A glutamine in a surface loop sits amid the site studied here, on a peptidylprolyl isomerase from Hexamita inflata. The binder is a nanobody, numbered sequentially along its chain rather than by an antibody scheme. All structures and outcomes are computed predictions, untested by experiment.

Target: MNIEKKILRPGDGQHFPLRGQTITIHYTGAFTNKTVFDSSRHRNQVYRFRLGLDQTIKAFDIFYQMSLREHVVIKVPWQLAYGELGLPNVVPPKTDVMFDLELLKID

Starting nanobody: QVQLVESGGGLVQVGGSLRLSCVVSGSISGYLSIGWYRQAPGKRREMVADISRRGTIYYAGSVKGRFTISRDNAKKTSYLQMNNVKPEDTGVYYCRLNVMAEYWGQGTQVTVSS

Structure prediction before any mutation:
Amino acid sequence: MNIEKKILRPGDGQHFPLRGQTITIHYTGAFTNKTVFDSSRHRNQVYRFRLGLDQTIKAFDIFYQMSLREHVVIKVPWQLAYGELGLPNVVPPKTDVMFDLELLKID
Amino acid sequence: QVQLVESGGGLVQVGGSLRLSCVVSGSISGYLSIGWYRQAPGKRREMVADISRRGTIYYAGSVKGRFTISRDNAKKTSYLQMNNVKPEDTGVYYCRLNVMAEYWGQGTQVTVSS
Repeated sequence: MNIEKKILRPGDGQHFPLRGQTITIHYTGAFTNKTVFDSSRHRNQVYRFRLGLDQTIKAFDIFYQMSLREHVVIKVPWQLAYGELGLPNVVPPKTDVMFDLELLKID
Repeated sequence: QVQLVESGGGLVQVGGSLRLSCVVSGSISGYLSIGWYRQAPGKRREMVADISRRGTIYYAGSVKGRFTISRDNAKKTSYLQMNNVKPEDTGVYYCRLNVMAEYWGQGTQVTVSS
């Protein structure tokens, strides 16, 4: 399954995260009917994780293809999101999702 | 509401062992990863170990071979077994739960003495 990516704002085209680096992002996750199930922006709190350690959903490997300050929307098949288990009380099993993603910082 | 409570910290002699526990409570039954971080005075918080929902395990180079992360999903608990501890392992140990948002416990102190 492939991830469909639409660029809302291009990044700097020069600084791309590498495996092992910690990145800082904002995200908003929504179902395909546009209902939001989670958003770092709503919490006014950035999200940080280390690329390549399986710390989050597989679809967030898309950040390897994003440069600093890039802002995109991705459409994600459930196999690359929350899988057969989903995320109880938040995302049902086998549910395709969309993410608005912004790469804020690369460490 | 999700809460993380670390326990098992304390004083341990160089070369000794200590087992930390992190109990996750509240209305959450799933997660993407759970891990352990530590912070020594005057230093940044650093990742020590992490175990993903799929079972992928990471250790920082400084603890590899000495520390073991594990979990019991039925008990909603993660463990950090610290063996052969060294003075540089001294610090506050935090567990981190990733359900997409980050949740952190308040920390448990580990002090390694000679």

Each variant is compared with the incumbent, the best design so far. Mutations are always in the binder.

## Met100 and Ala101

In CDR3, Met100 rests against the target's Tyr27, Tyr47, Phe60 and Phe99, while Ala101 grazes target Tyr27, Asp38 and Arg43. What comes of leucine in place of Met100 and glycine in place of Ala101?

The pair is predicted to be very helpful and is carried forward. Leu100 lies against target Asp38, Leu87 and Val90, and the Gly101 backbone hydrogen-bonds to target Tyr27. Glycine's flexibility may let the loop settle differently, though neither mutation can be credited alone.

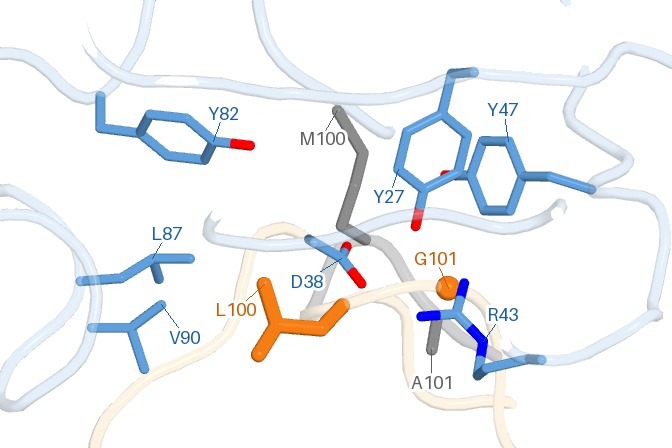
Leucine in place of Met100 and glycine in place of Ala101 near target Tyr27, Leu87 and Val90, with old side chains gray, new ones orange and target residues blue. Throughout, dashed lines are the polar contacts of just the one model drawn; the discussion ignores those that don't recur across predictions.

## Asp50

Asp50 in CDR2 touches the target's Gln55. How does tyrosine in place of Asp50 fare?

It is predicted to be very harmful, leaving no reliable bound arrangement. The ring may be too bulky for this spot.

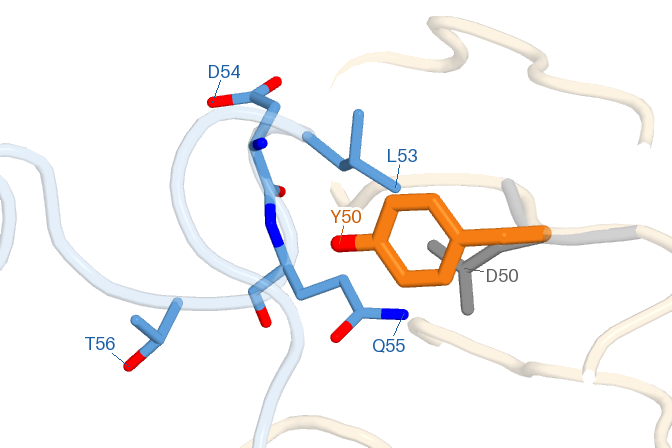
Tyrosine in place of Asp50, overlaid on the incumbent's pose near target Gln55.

## Ser33 and Arg54

Ser33 in CDR1 hydrogen-bonds to the backbone of target Gln55. Arg54 in CDR2 forms a salt bridge with target Asp54 but lies near the like-charged target Lys58. What about valine in place of Ser33 and isoleucine in place of Arg54?

Together they are predicted to be very harmful, and the complex becomes uncertain. Neither greasy side chain can make those polar bonds, but either loss could be responsible.

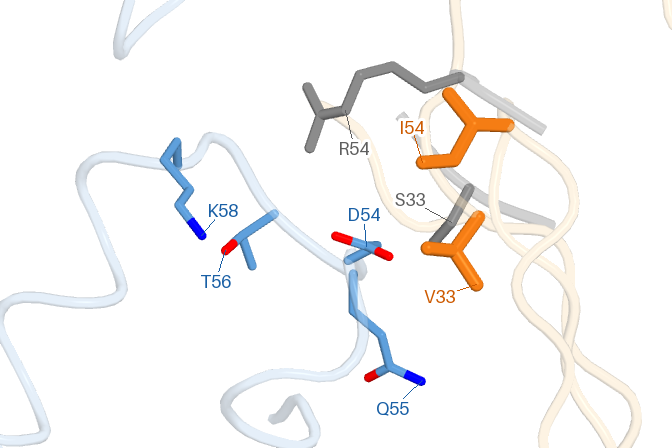
Valine in place of Ser33 and isoleucine in place of Arg54, near target Asp54, Gln55 and Lys58.

## Asn98

Asn98 in CDR3 touches and hydrogen-bonds to target Tyr47, and also bonds to the target's Gln55 backbone. What does aspartate in place of Asn98 do?

This mutation is predicted to be helpful and joins the incumbent. Asp98 keeps the Tyr47 contacts but gives up the backbone bond, so the contacts alone do not explain the gain. A carboxylate may be a better acceptor for the tyrosine hydroxyl.

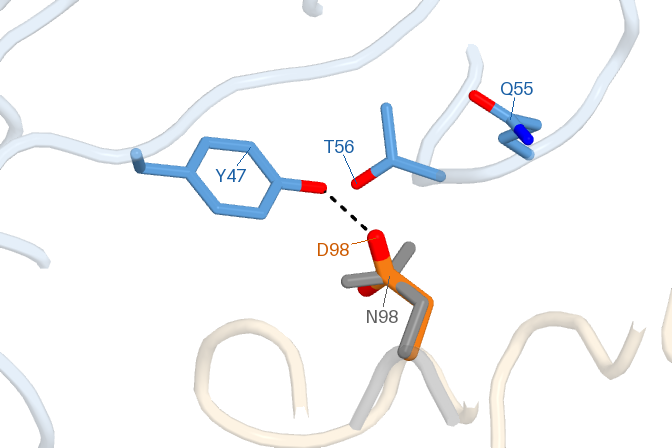
Aspartate in place of Asn98, near target Tyr47 and Gln55.

## Thr56

The binder's Thr56, in CDR2, touches and hydrogen-bonds to target Asp54. Does serine in place of Thr56 matter?

The swap is predicted to be harmless but no improvement, so threonine stays. Ser56 keeps both interactions, suggesting that the hydroxyl matters more than the methyl. Elsewhere, binder Asp50 loses its packing with target Gln55, as does binder Tyr58 with target Arg50.

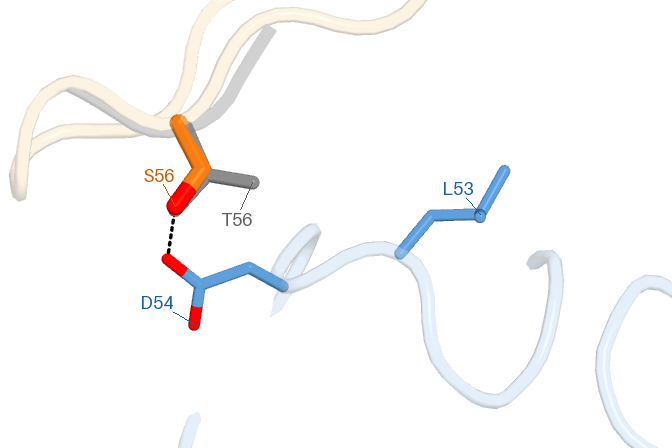
Serine in place of Thr56, near target Leu53 and Asp54.

## Leu32

Leu32 in CDR1 nestles against the target's Thr56, Ile57 and Tyr82. What happens with serine in place of Leu32?

The variant is predicted to be very harmful and cannot be placed confidently. A small polar side chain probably leaves this largely hydrophobic patch unfilled.

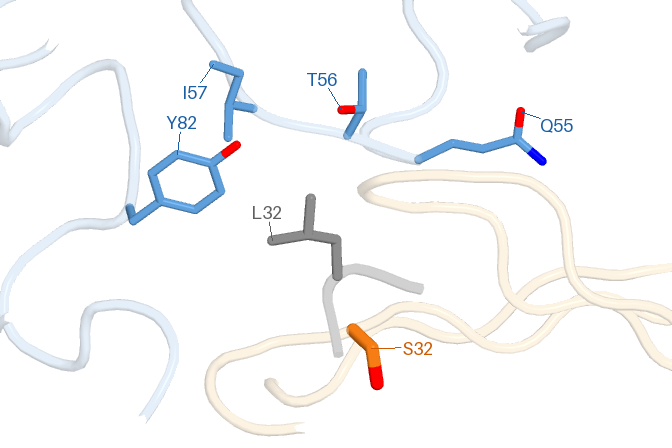
Serine in place of Leu32, overlaid on the incumbent's pose near target Thr56, Ile57 and Tyr82.

## Tyr58 and Glu102

Tyr58 in CDR2 hydrogen-bonds to target Arg50 and leans on it and on target Leu53. Glu102 in CDR3 lies against target Tyr47 and bonds to the target's Arg48 backbone. How do tryptophan in place of Tyr58 and aspartate in place of Glu102 fare?

The combination is predicted to be very harmful, with no trustworthy pose. Tryptophan lacks the hydroxyl and aspartate has less reach, and either could matter.

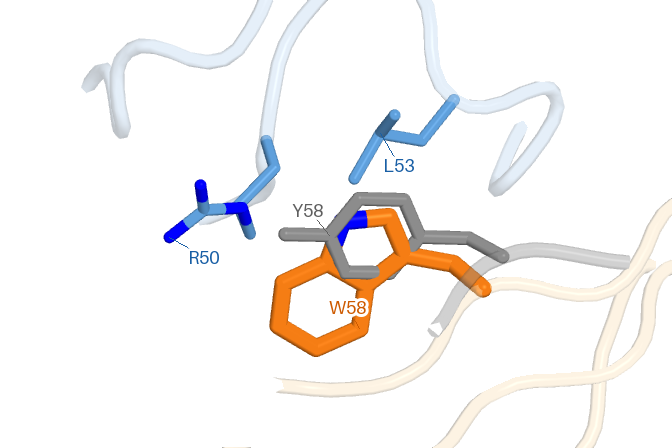
Tryptophan in place of Tyr58, near target Arg50 and Leu53.

## Ser29 and Ser33

Ser29 in CDR1 touches target Pro88 and bonds to its backbone, as Ser33 does with target Gln55. What follows from tryptophan in place of Ser29 and aspartate in place of Ser33?

These are predicted to be very harmful, and the docking becomes unreliable. Bulk at 29 or charge at 33 may disturb the close approach to the target's backbone.

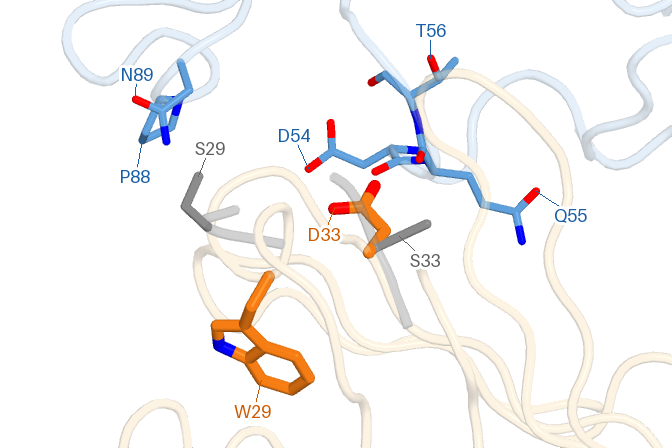
Tryptophan in place of Ser29 and aspartate in place of Ser33, overlaid on the incumbent's pose near target Gln55 and Pro88.

## Tyr31

Tyr31 in CDR1 only brushes target Leu87. What is the effect of arginine in place of Tyr31?

It is predicted to be very harmful, yielding no dependable complex. So faint a contact does not explain this; the tyrosine may help shape the binder's own loop.

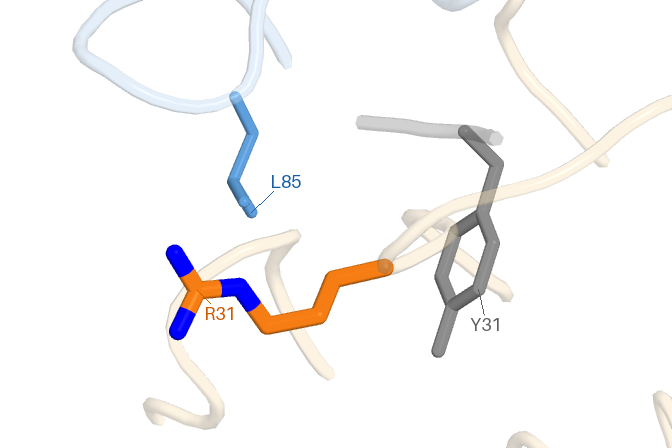
Arginine in place of Tyr31, overlaid on the incumbent's pose near target Leu85.

## Glu102

Glu102 lies along the target strand carrying Tyr47 and Arg48. What about glycine in place of Glu102?

On its own, this mutation is predicted to be very harmful, and the pose is left in doubt. Removing the side chain probably costs the packing on Tyr47 and loosens CDR3.

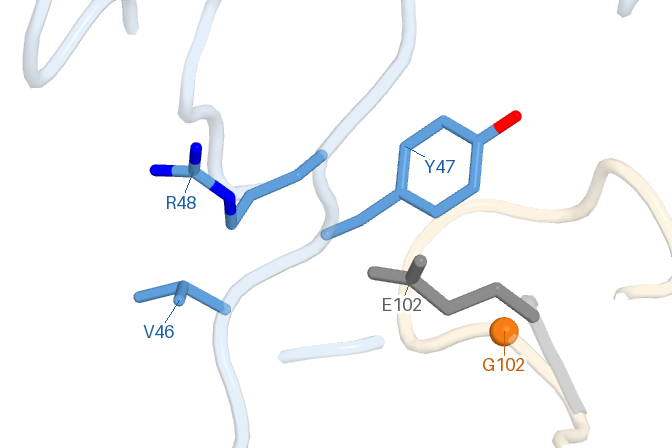
Glycine in place of Glu102, overlaid on the incumbent's pose near target Tyr47 and Arg48.

## Arg96

Arg96 in CDR3 hydrogen-bonds to the backbone of target Arg48. How does tyrosine in place of Arg96 do?

Tyrosine is predicted to be very harmful, with no convincing placement of the binder. A rigid ring probably cannot stand in for arginine's long, flexible hydrogen-bond donor.

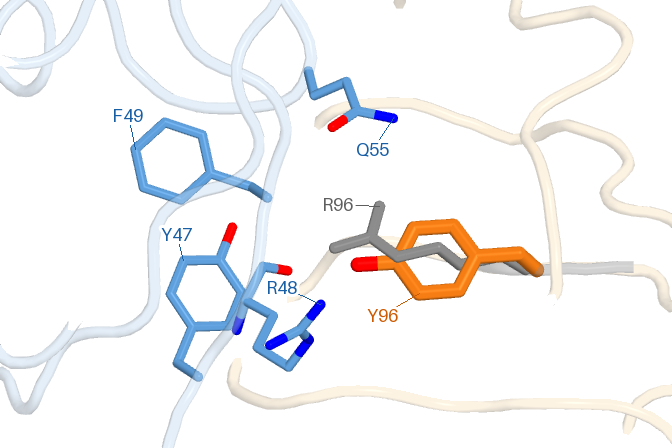
Tyrosine in place of Arg96, overlaid on the incumbent's pose near target Tyr47 and Arg48.

## Gly101

Gly101 bonds through its backbone to target Tyr27. What does tyrosine in place of Gly101 bring?

The change is predicted to be very harmful. Tyr101 meets target Arg43 and binder Leu100 gains target Tyr82, but the Tyr27 bond disappears and binder Tyr58 loses hold of target Arg50. The ring seems to shift the binder, disturbing even distant contacts.

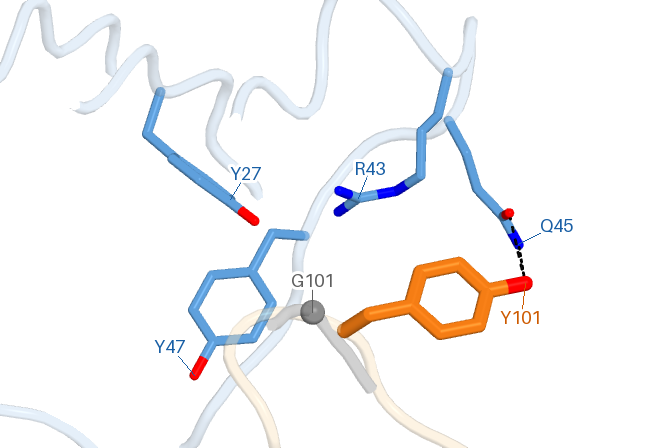
Tyrosine in place of Gly101, near target Tyr27 and Arg43.

## The length of Asp98

Asp98 touches and hydrogen-bonds to target Tyr47. What happens with glutamate in place of Asp98?

The longer acid is predicted to be harmful. It keeps the Tyr47 contacts and reaches target Thr56, but binder Glu102 loses its bond to the target's Arg48 backbone. The extra carbon may nudge CDR3 out of position.

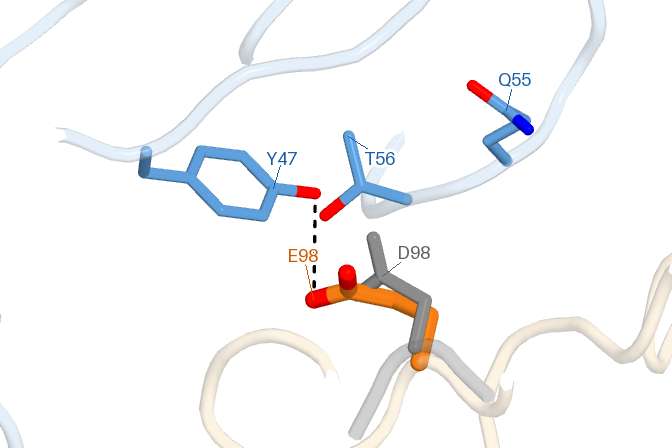
Glutamate in place of Asp98, near target Tyr47 and Thr56.

## The charge of Asp98

Asp98 still presents its carboxylate to target Tyr47. And threonine in place of Asp98?

This one is predicted to be very harmful. Thr98 touches Tyr47 without a hydrogen bond, binder Glu102 again loses its backbone bond, and binder Tyr58 no longer packs against target Arg50. The position appears to need an acceptor of aspartate's length, preferably charged.

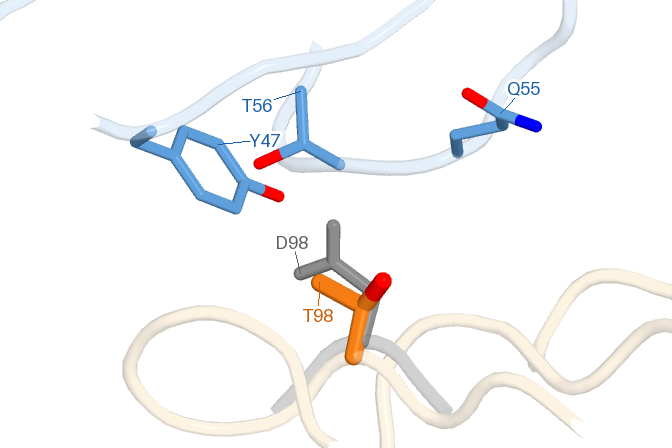
Threonine in place of Asp98, near target Tyr47.

## Asp50 again

In the incumbent, Asp50 both touches and hydrogen-bonds to target Gln55. What comes of asparagine in place of Asp50?

The amide is predicted to be helpful and is kept. Its contacts are unchanged, so they do not explain the gain. Shedding a partly buried charge while keeping the shape may be the advantage, since the neutral but bulky tyrosine fares poorly.

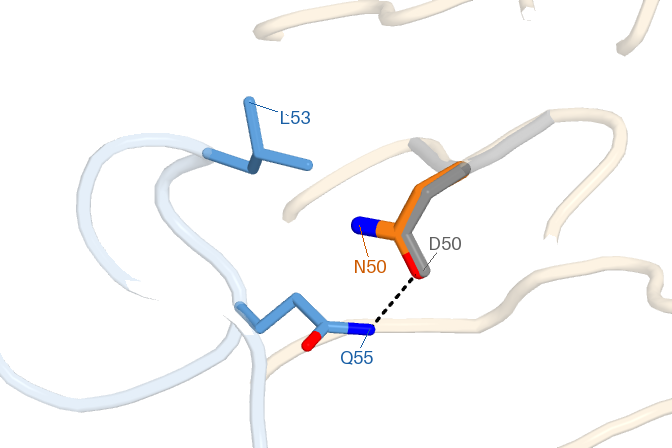
Asparagine in place of Asp50, near target Leu53 and Gln55.

## Tyr58 and Arg96

Tyr58 bonds to target Arg50 and touches target Leu53, while Arg96 bonds to the target's Arg48 backbone. What about methionine in place of Tyr58 and glycine in place of Arg96?

The pair is predicted to be very harmful, giving no credible complex. Both hydrogen-bonding groups vanish together, so their shares cannot be separated.

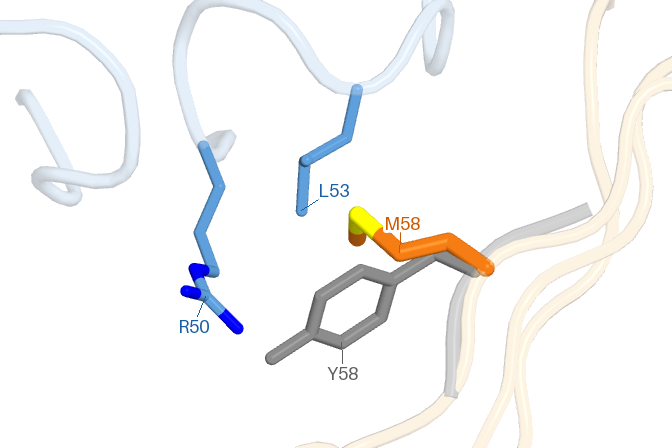
Methionine in place of Tyr58, overlaid on the incumbent's pose near target Arg50 and Leu53.

## What this target wants

The best design carries Asn50, Asp98, Leu100 and Gly101. It is predicted to be far better than the start, with a confidently modelled interface.

Final nanobody: QVQLVESGGGLVQVGGSLRLSCVVSGSISGYLSIGWYRQAPGKRREMVANISRRGTIYYAGSVKGRFTISRDNAKKTSYLQMNNVKPEDTGVYYCRLDVLGEYWGQGTQVTVSS

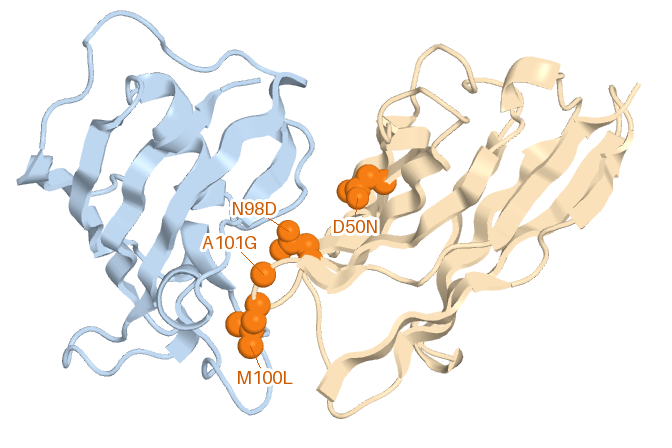
The final complex, with the target pale blue, the binder pale orange and the changed side chains as orange spheres.

In CDR3, the predictions favor aspartate at 98 facing target Tyr47, with Arg96 and Glu102 holding the target's Arg48 backbone. They also favor Leu100 paired with Gly101, meeting target Leu87, Val90 and Tyr27.

In CDR1 and CDR2, they favor hydrophobic Leu32 against target Ile57 and Tyr82, a compact neutral amide at 50 for target Gln55, and either threonine or serine at 56 for target Asp54. Tyr31 is best retained despite its faint contact. Ser29, Ser33, Arg54 and Tyr58 also look worth keeping, though they are changed only in paired mutations.

The predictions disfavor large rings at 50, 96 and 101, a longer acid or threonine at 98, and stripping back the side chains at 32 and 102.